The target is a MORN motif-containing protein from an Acidobacteriota bacterium, possibly a single domain of it. The site spans a short helix near the N-terminus, several strands and the neighbouring loops, mixing charged and hydrophobic side chains.

Target sequence: MAVLTEEMIINNQYTGDGEYTWVTGKKYEGPWVNGLQDGEGKETEPEGHVYEGGFVEGERIGSYKKTFVNGVICEAVINEVGAAPINCVYSNIPENLQHLFNADGTLK

Starting binder, an antibody Fv: VH: EVQLQQSGAELARPGASVKLSCKASGYNLTILRYQWVKQRPGQGLEWIGAILPSKGRPRYIQNFKGKATLTADKSSSTAYMQLSSLASEDSAVYYCARWGRPPPEDDKDYWGQGTSVTVSS VL: DIVMTQSPASLSMAIGEKVTIRCITSTDVDDGVNWYQQKPGEPPKLLISEGSFYGPGVPSRFSSSGYGTDFVFTIENMLSEDVADYYCLQQHYRPRTFGGGTKLEIK

Predicted structure:
Amino acid sequence: MAVLTEEMIINNQYTGDGEYTWVTGKKYEGPWVNGLQDGEGKETEPEGHVYEGGFVEGERIGSYKKTFVNGVICEAVINEVGAAPINCVYSNIPENLQHLFNADGTLK
Amino acid sequence: EVQLQQSGAELARPGASVKLSCKASGYNLTILRYQWVKQRPGQGLEWIGAILPSKGRPRYIQNFKGKATLTADKSSSTAYMQLSSLASEDSAVYYCARWGRPPPEDDKDYWGQGTSVTVSS
Amino acid sequence: DIVMTQSPASLSMAIGEKVTIRCITSTDVDDGVNWYQQKPGEPPKLLISEGSFYGPGVPSRFSSSGYGTDFVFTIENMLSEDVADYYCLQQHYRPRTFGGGTKLEIK
């Protein structure tokens, strides 16, 4: 996978697979179209949380999977480009946090 | 350096429409959206909506659906906001801005100086 | 739409005191909160962006923290030039939404 530069993204409006790390430490790995995240991608936040799912024109869409640094996983869906996720179901919950969740993985 | 030049002050009658413009000068970043923000006198900031210059896909906060219409012209590097059916509560300063998280992710915001709209009876 | 509940609405502080402003979001926005300062007659100025990254020329006495739904902005050792209105903004999801603002004054 290509390691992209800001020139490739901004000046040349890169289309293809690639990875880029922002100055904040946020990282995206996956497809780009015209310099924007577009397709199924992986986004690692500076804190270490990982999002996996769809992107259109740099905005999240469709299936949503977020893995927190403590290992907890949230699976949800985004029904409109850029909207907040809905129907969050959590899994891989450590014992000390299980009292916060229903048996089906939803928050109490 | 990117600068945003907004159109001049507007004085309008109730029920009229106005069209505000926001011209980007300097480097034209097609991956940054134009944002529009309203501020009534003595009041806080209220996001209206945004539009991507290359695709023309606007998004509005609920209160401005039907009130504001956003367009953009990539060739002139200009964004527009039309406000319709003007009423006294539409009297405000309207800012255009460009912000987001593009490479190099330097967290720069670019703000226009604002356009005052006054609706008088 | 994501509601940003910003508190307090106003705050009077003496020079040298610590200022604390909070924003609570109606849903998880990751680290996607920006903090703005606005002085009269001026457009807003970005102070701190998501991930607690400083804007250009912003002094270290400003700081922020938070993730998810609970965000805090702090000014250590308030100075007279810090008198302004302050706003949080979530920009992670559309539509973007501002907090109601905090008016900061000298006691």

All structures and binding changes here are computational predictions, not experimental observations. Binder residues carry H: (heavy chain) or L: (light chain), and target residues have no prefix. Numbering is sequential along each chain. Each variant is built on and compared with the current lead, initially the starting binder.

Problem: Would H:Ile31Val + H:Leu52Tyr strengthen how the binder grips the target?

Solution: No, the predicted grip weakens. H:Ile31 in CDR-H1 packs against Gly35 and Leu36, and H:Leu52 in CDR-H2 against Leu36 and Glu57. The shorter valine and bulkier tyrosine only graze this patch, suggesting that it needs a close fit.

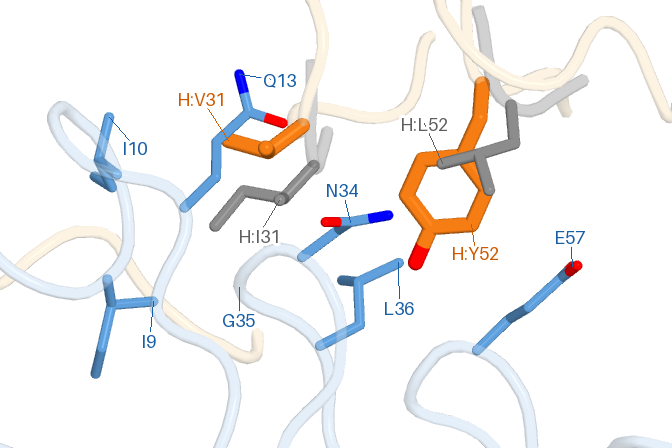
H:Ile31Val + H:Leu52Tyr near Gly35, Leu36 and Glu57, with old side chains gray, new ones orange and target residues blue. These views use one predicted model apiece and draw its polar contacts as dashes; the text counts only contacts that most of the models share.

Problem: Does L:Glu50Tyr + L:Tyr93Glu improve binding to the target?

Solution: No, predicted binding is far worse, with no reliable pose. L:Glu50 in CDR-L2 only brushes Thr24, but L:Tyr93 in CDR-L3 lies against Ala83, Ala84 and Pro85. A charged glutamate probably suits that nonpolar loop poorly, though either change could be responsible.

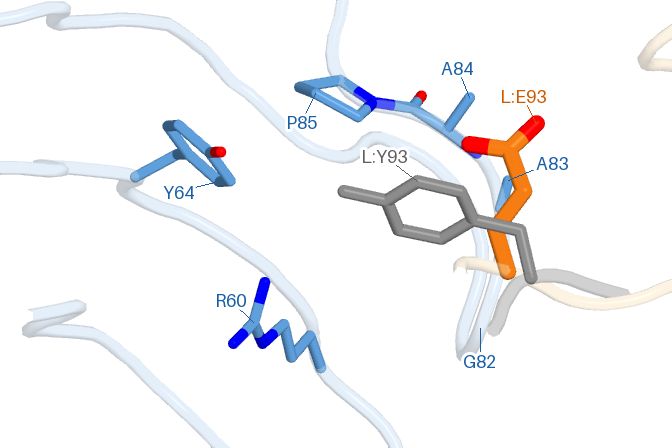
L:Tyr93Glu overlaid on the earlier pose, beside Ala83, Ala84 and Pro85.

Problem: Say we engineer H:Ile31Met + H:Leu52His into the binder. Gain, loss, or no real change in binding?

Solution: A predicted loss. Neither flexible methionine nor polar histidine keeps a stable contact where the original pair covers Leu36. H:Arg33 in CDR-H1 also loses its hydrogen bond to the Glu57 backbone.

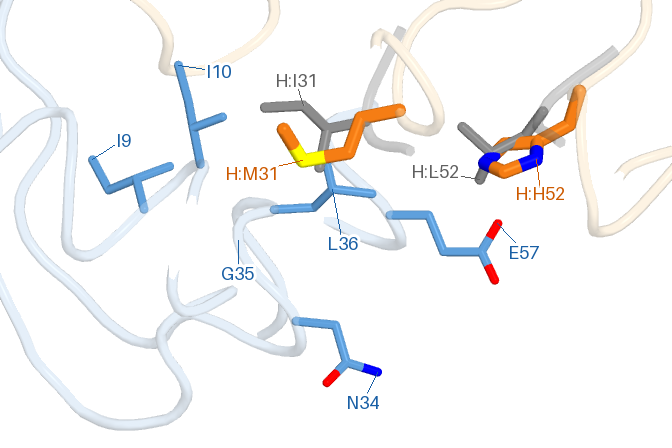
H:Ile31Met + H:Leu52His near Gly35, Leu36 and Glu57.

Problem: Comment on whether H:Thr30His + H:Leu52Arg favours or disfavours binding.

Solution: It strongly disfavours predicted binding, and the model cannot place the binder with confidence. H:Thr30 in CDR-H1 scarcely reaches Gln13, so losing H:Leu52 seems the likelier cause. Arginine could complement Glu57 but is a poor partner for hydrophobic Leu36.

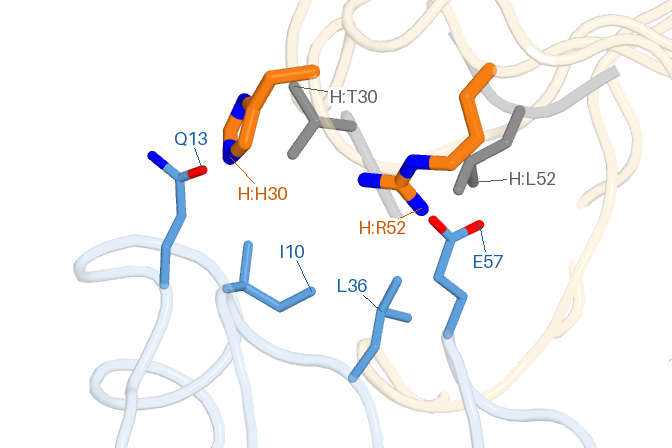
H:Thr30His + H:Leu52Arg near Gln13, Leu36 and Glu57.

Problem: How would you describe the impact of H:Tyr27Phe + H:Arg57Glu on binding?

Solution: Strongly negative, most likely, with no dependable pose. H:Tyr27 in CDR-H1 only skims Ile10 and H:Arg57 in CDR-H2 has no lasting contact, so direct contacts do not explain this. The charge reversal may be unwelcome near the target's Glu57.

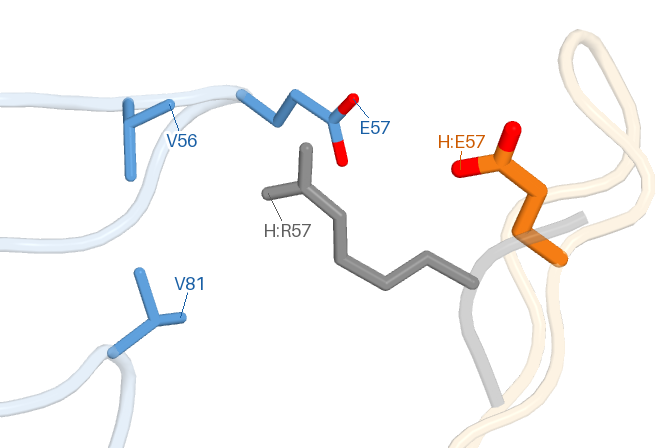
H:Arg57Glu near the target's Val56, Glu57 and Val81.

Problem: Would H:Leu52Ile + H:Arg101Trp strengthen the binder's grip?

Solution: No, the grip is predicted to weaken, and the pose is uncertain. H:Arg101 in CDR-H3 hydrogen-bonds to Trp22 through its backbone but sits near the like-charged Lys26. Any relief from removing that charge may be outweighed by tryptophan's bulk or by isoleucine's different shape against Leu36.

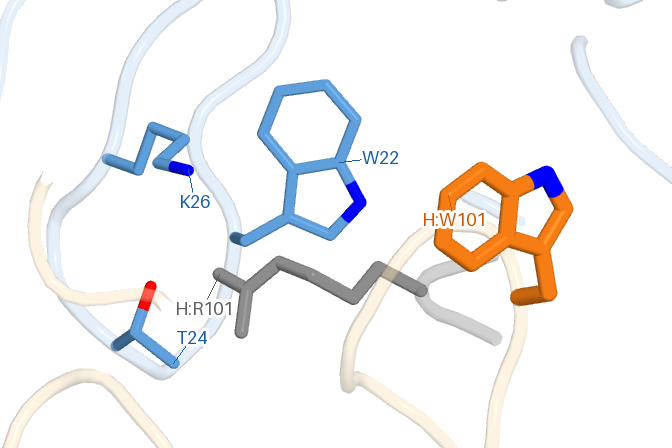
H:Arg101Trp near Trp22, Thr24 and Lys26.

Problem: Does H:Pro104Ala + L:Tyr93Leu improve binding?

Solution: No, predicted binding falls sharply, leaving no trustworthy pose. H:Pro104 in CDR-H3 rests on Glu6, and L:Tyr93 covers Ala83 to Pro85. Leucine keeps the hydrophobicity but lacks the flat ring, which may matter, although the proline change could also contribute.

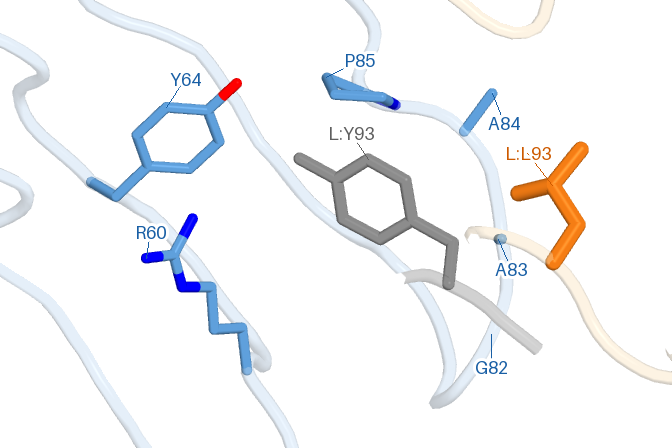
L:Tyr93Leu beside Ala83, Ala84 and Pro85.

Problem: Say we introduce H:Arg57Tyr + H:Pro102Ala. Gain, loss, or no real change?

Solution: A large predicted loss, without a settled pose. The contacts offer little explanation, as H:Arg57 makes no steady one and H:Pro102 in CDR-H3 merely grazes Trp22. Both replacements of H:Arg57 remove a positive charge near an acidic surface, a possible common cause.

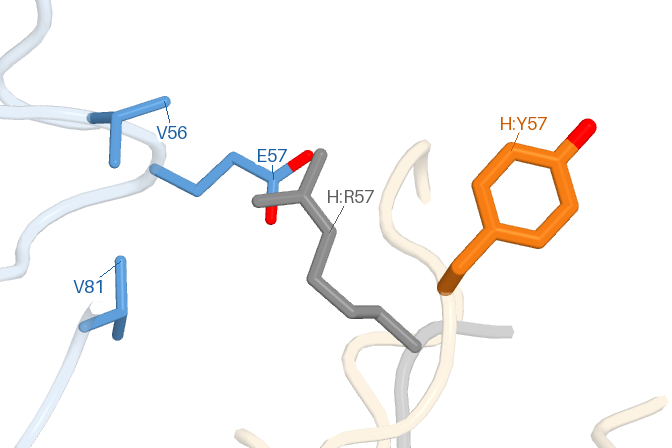
H:Arg57Tyr near the target's Val56, Glu57 and Val81.

Problem: Comment on whether H:Pro103Gly + L:Phe53Gly favours or disfavours binding.

Solution: It disfavours binding in the model. H:Pro103 in CDR-H3 nestles against Glu6, Ile9, Ile10 and Tyr20, while L:Phe53 in CDR-L2 covers Val23 and Thr24. Glycines have no side chains to supply this packing. The binder shifts, and L:Asp30 in CDR-L1 loses its salt bridge to Arg60.

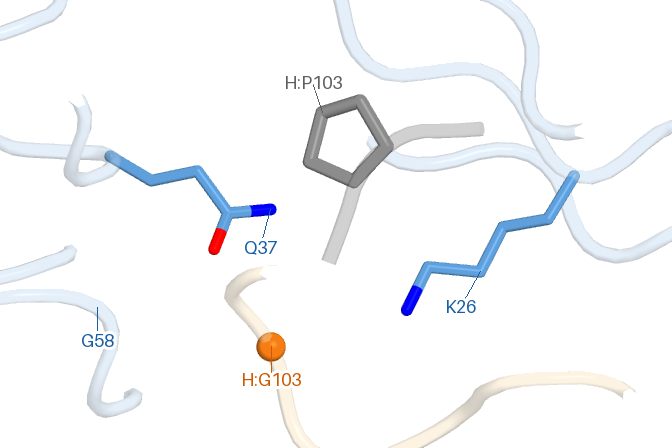
H:Pro103Gly with the old binder overlaid on the new pose, near Lys26, Gln37 and Gly58.

Problem: How would you describe the impact of H:Thr30Ile + L:Asp28Gly?

Solution: Negative, most likely. Isoleucine packs against Gln13, which threonine hardly reaches, but glycine gives up the salt bridge from L:Asp28 in CDR-L1 to Lys66. The framework residue L:Tyr67 also loses its hydrogen bond to Glu45. These light-chain losses appear to outweigh the added packing.

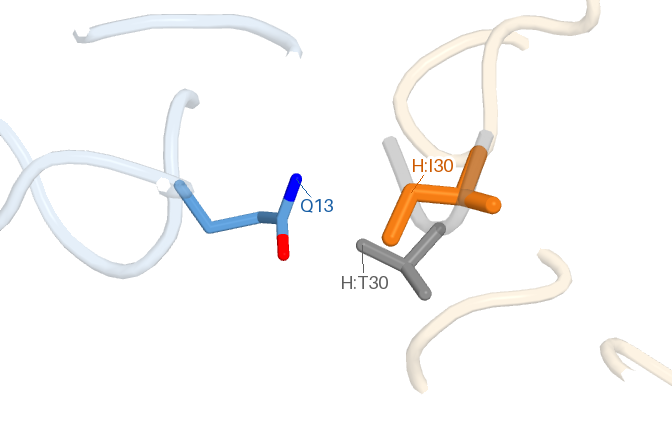
H:Thr30Ile beside Gln13.

Problem: Would H:Leu52Ile + H:Arg59Lys strengthen the grip?

Solution: No, the modelled grip weakens. Lysine in CDR-H2 just brushes Val81, where arginine has no steady contact. Isoleucine loses leucine's hold on Leu36 and Glu57, and H:Ile31 slips off Leu36 too. Even an isomer seems a poor substitute for H:Leu52, though it is never changed alone.

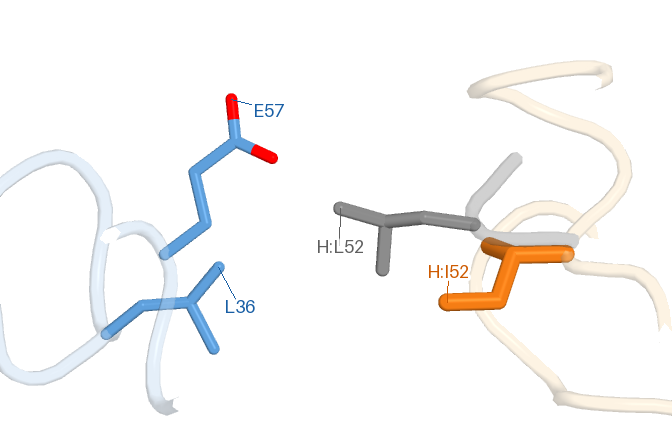
H:Leu52Ile near Leu36 and Glu57.

Problem: Does H:Pro103Ile + H:Pro104Arg improve binding?

Solution: Yes, predicted binding improves, and this variant becomes the current lead. Isoleucine keeps the packing on Glu6 and Ile10, though not on Ile9 and Tyr20. Arginine gives up proline's contact with Glu6 and only grazes Val23. These contacts do not explain the gain, which may come from a freer loop or added positive charge near the acidic helix.

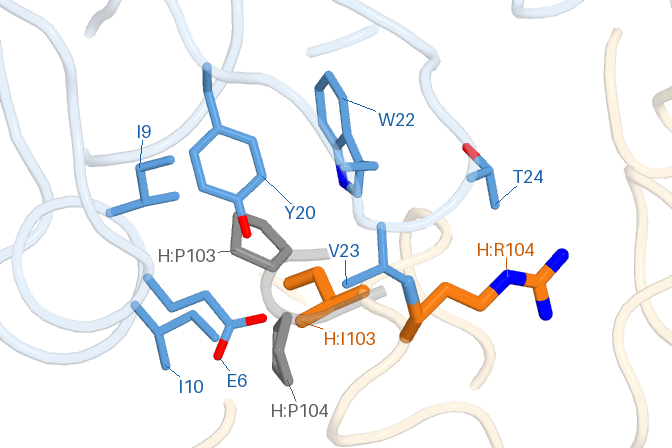
H:Pro103Ile + H:Pro104Arg near Glu6, Ile10, Tyr20 and Val23.

Problem: Say we make H:Ile103Leu + L:Asp28Met. Gain, loss, or no real change?

Solution: A large predicted loss, with no reliable pose. Leucine reshapes the side chain facing Glu6 and Ile10, while neutral methionine cannot form aspartate's salt bridge to Lys66. The lost charge is a plausible cause, since the variant with glycine there also fares worse.

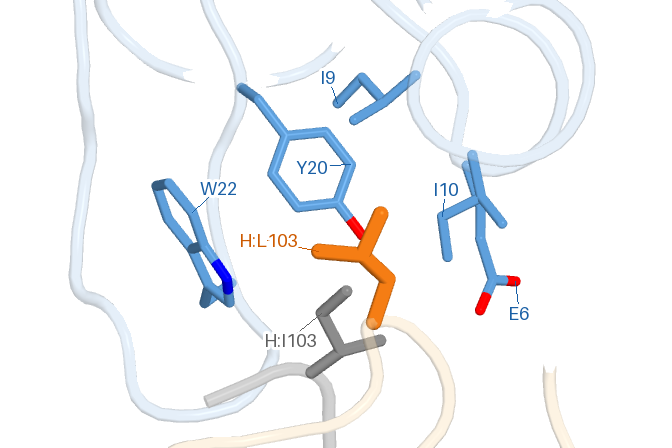
H:Ile103Leu near Glu6, Ile9, Ile10, Tyr20 and Trp22.

Problem: Comment on whether L:Asp30Tyr + L:Arg94Lys favours or disfavours binding.

Solution: It heavily disfavours predicted binding, and the pose is unresolved. L:Asp30 forms salt bridges to Arg60 and Lys66, which tyrosine cannot replace. L:Arg94 in CDR-L3 pairs with Glu59 and contacts Gly82. Lysine preserves its charge, making the lost aspartate the stronger suspect.

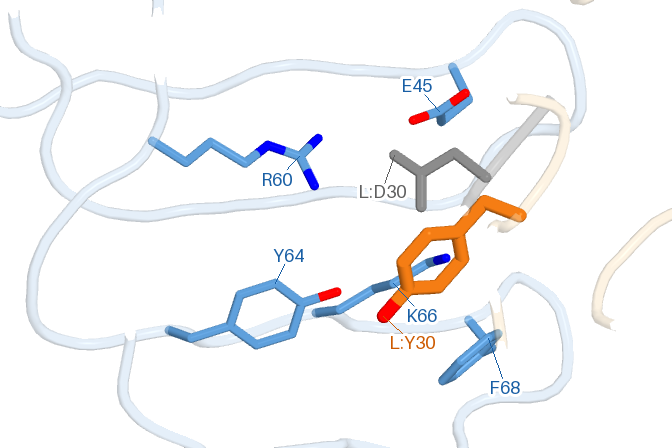
L:Asp30Tyr overlaid on the earlier pose, near Glu45, Arg60 and Lys66.

Problem: How would you describe the impact of L:Asp30Glu + L:Arg94Ser?

Solution: Positive, most likely, and both changes enter the current lead. The longer glutamate keeps the salt bridges to Arg60 and Lys66, despite lying near Glu43 and Glu45. Serine loses the pairing with Glu59 but retains the backbone hydrogen bond to Gly82. Elsewhere, H:Arg57 gains a salt bridge to Glu57 while L:Asp28 loses its bridge to Lys66. Neither change can be credited alone.

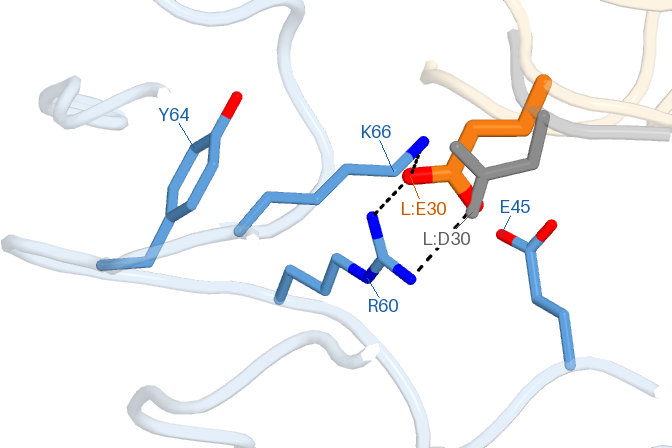
L:Asp30Glu near Glu45, Arg60 and Lys66.

Problem: Would L:His92Leu + L:Ser94Leu strengthen the grip?

Solution: Yes, it strengthens predicted binding and becomes the current lead. In CDR-L3, L:Leu92 gives up histidine's hydrogen bond to Arg60 and makes only glancing contact. L:Leu94 keeps the backbone bond to Gly82 and adds packing against Glu59 and Gly82, plausibly the source of the gain. L:Arg96 also replaces H:Arg59 as a salt-bridge partner of Glu59.

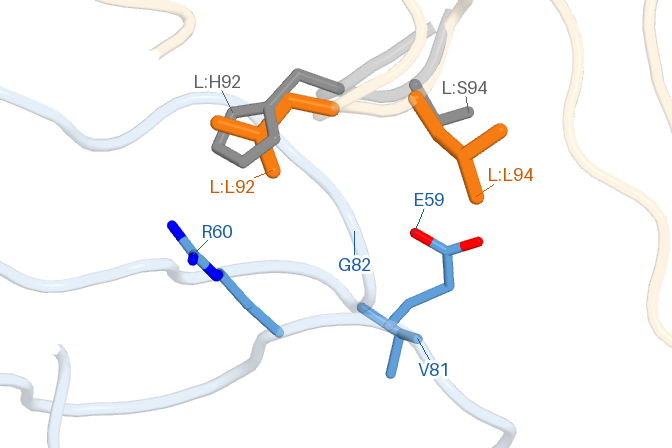
L:His92Leu + L:Ser94Leu near Glu59, Arg60 and Gly82.

Problem: Does H:Pro102Leu + H:Ile103Leu improve binding?

Solution: No, it is predicted to be roughly neutral, so the current lead stays. H:Leu102 trades proline's packing on Thr24 for a backbone hydrogen bond to Val23. H:Leu103 leaves Glu6 and settles among Ile9, Ile10, Tyr20 and Trp22. Losses elsewhere, including H:Arg101 packing on Trp22, may offset this. Leucine's acceptability here further implicates L:Asp28Met in the earlier loss.

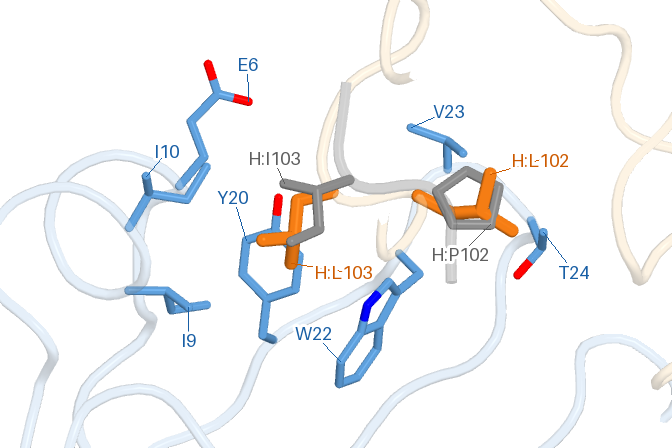
H:Pro102Leu + H:Ile103Leu near Ile9, Ile10, Tyr20, Trp22 and Val23.

Problem: Say we engineer in H:Arg33Gly + H:Arg101Leu. Gain, loss, or no real change?

Solution: A large predicted loss. In the current lead, H:Arg33 pairs with Glu59 and hydrogen-bonds to the Glu57 backbone, while H:Arg101 rests on Trp22 and pairs with Glu43. Neither replacement holds a contact, and H:Leu52 loses its packing as well. These arginines probably help anchor the heavy chain on the acidic strands.

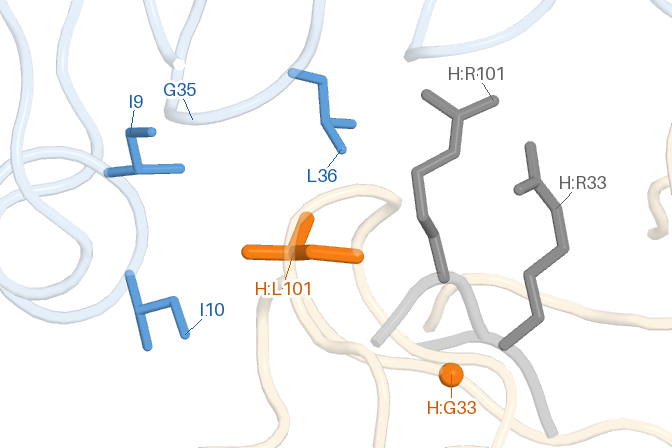
H:Arg33Gly + H:Arg101Leu with the old binder overlaid on the new pose, near Ile9, Ile10, Gly35 and Leu36.

The best design overall carries H:Pro103Ile + H:Pro104Arg + L:Asp30Glu + L:His92Leu + L:Arg94Leu. It is predicted to bind far better than the starting binder, with a confidently modelled interface.

Final sequence: VH: EVQLQQSGAELARPGASVKLSCKASGYNLTILRYQWVKQRPGQGLEWIGAILPSKGRPRYIQNFKGKATLTADKSSSTAYMQLSSLASEDSAVYYCARWGRPIREDDKDYWGQGTSVTVSS VL: DIVMTQSPASLSMAIGEKVTIRCITSTDVEDGVNWYQQKPGEPPKLLISEGSFYGPGVPSRFSSSGYGTDFVFTIENMLSEDVADYYCLQQLYLPRTFGGGTKLEIK

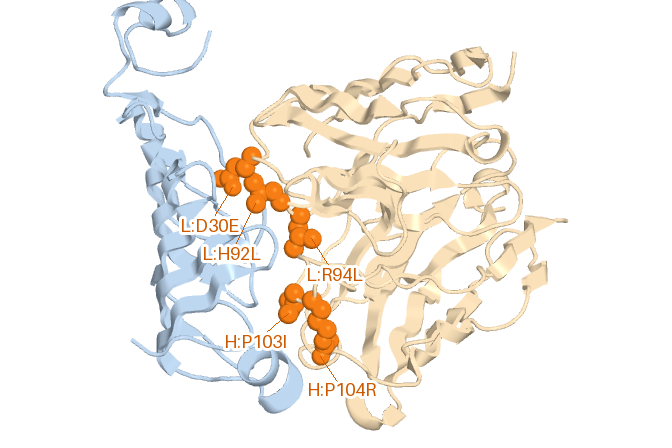
The final complex, with the target pale blue, the binder pale orange and side chains that differ from the start as orange spheres.

For this target, the predictions favour matched charges alongside closely fitted hydrophobic groups. In the final model, H:Arg33 and L:Arg96 pair with Glu59, H:Lys55 with Glu57, H:Arg59 with Glu80, H:Arg101 with Glu43 and H:Arg104 with Glu6. CDR-L1 supplies the opposite charge: L:Asp28 and L:Glu30 meet Lys66, L:Glu30 also meets Arg60, and L:Asp31 meets Lys26.

The favoured packing puts aliphatic H:Ile31 and H:Leu52 on Leu36, isoleucine or leucine at H:103 against the helix, and L:Leu94 over Glu59 and Gly82. Aromatic rings serve at L:Phe53 on Val23 and Thr24, L:Tyr93 on Ala83 to Pro85, and L:Tyr67 by Glu45, His49 and Lys66.

The predictions argue against neutralising L:28 or L:30, removing the arginines at H:33, H:57 or H:101, replacing H:Leu52 or L:Tyr93, and cutting packing residues back to glycine. Because every variant pairs its changes, these preferences at individual positions remain inferences.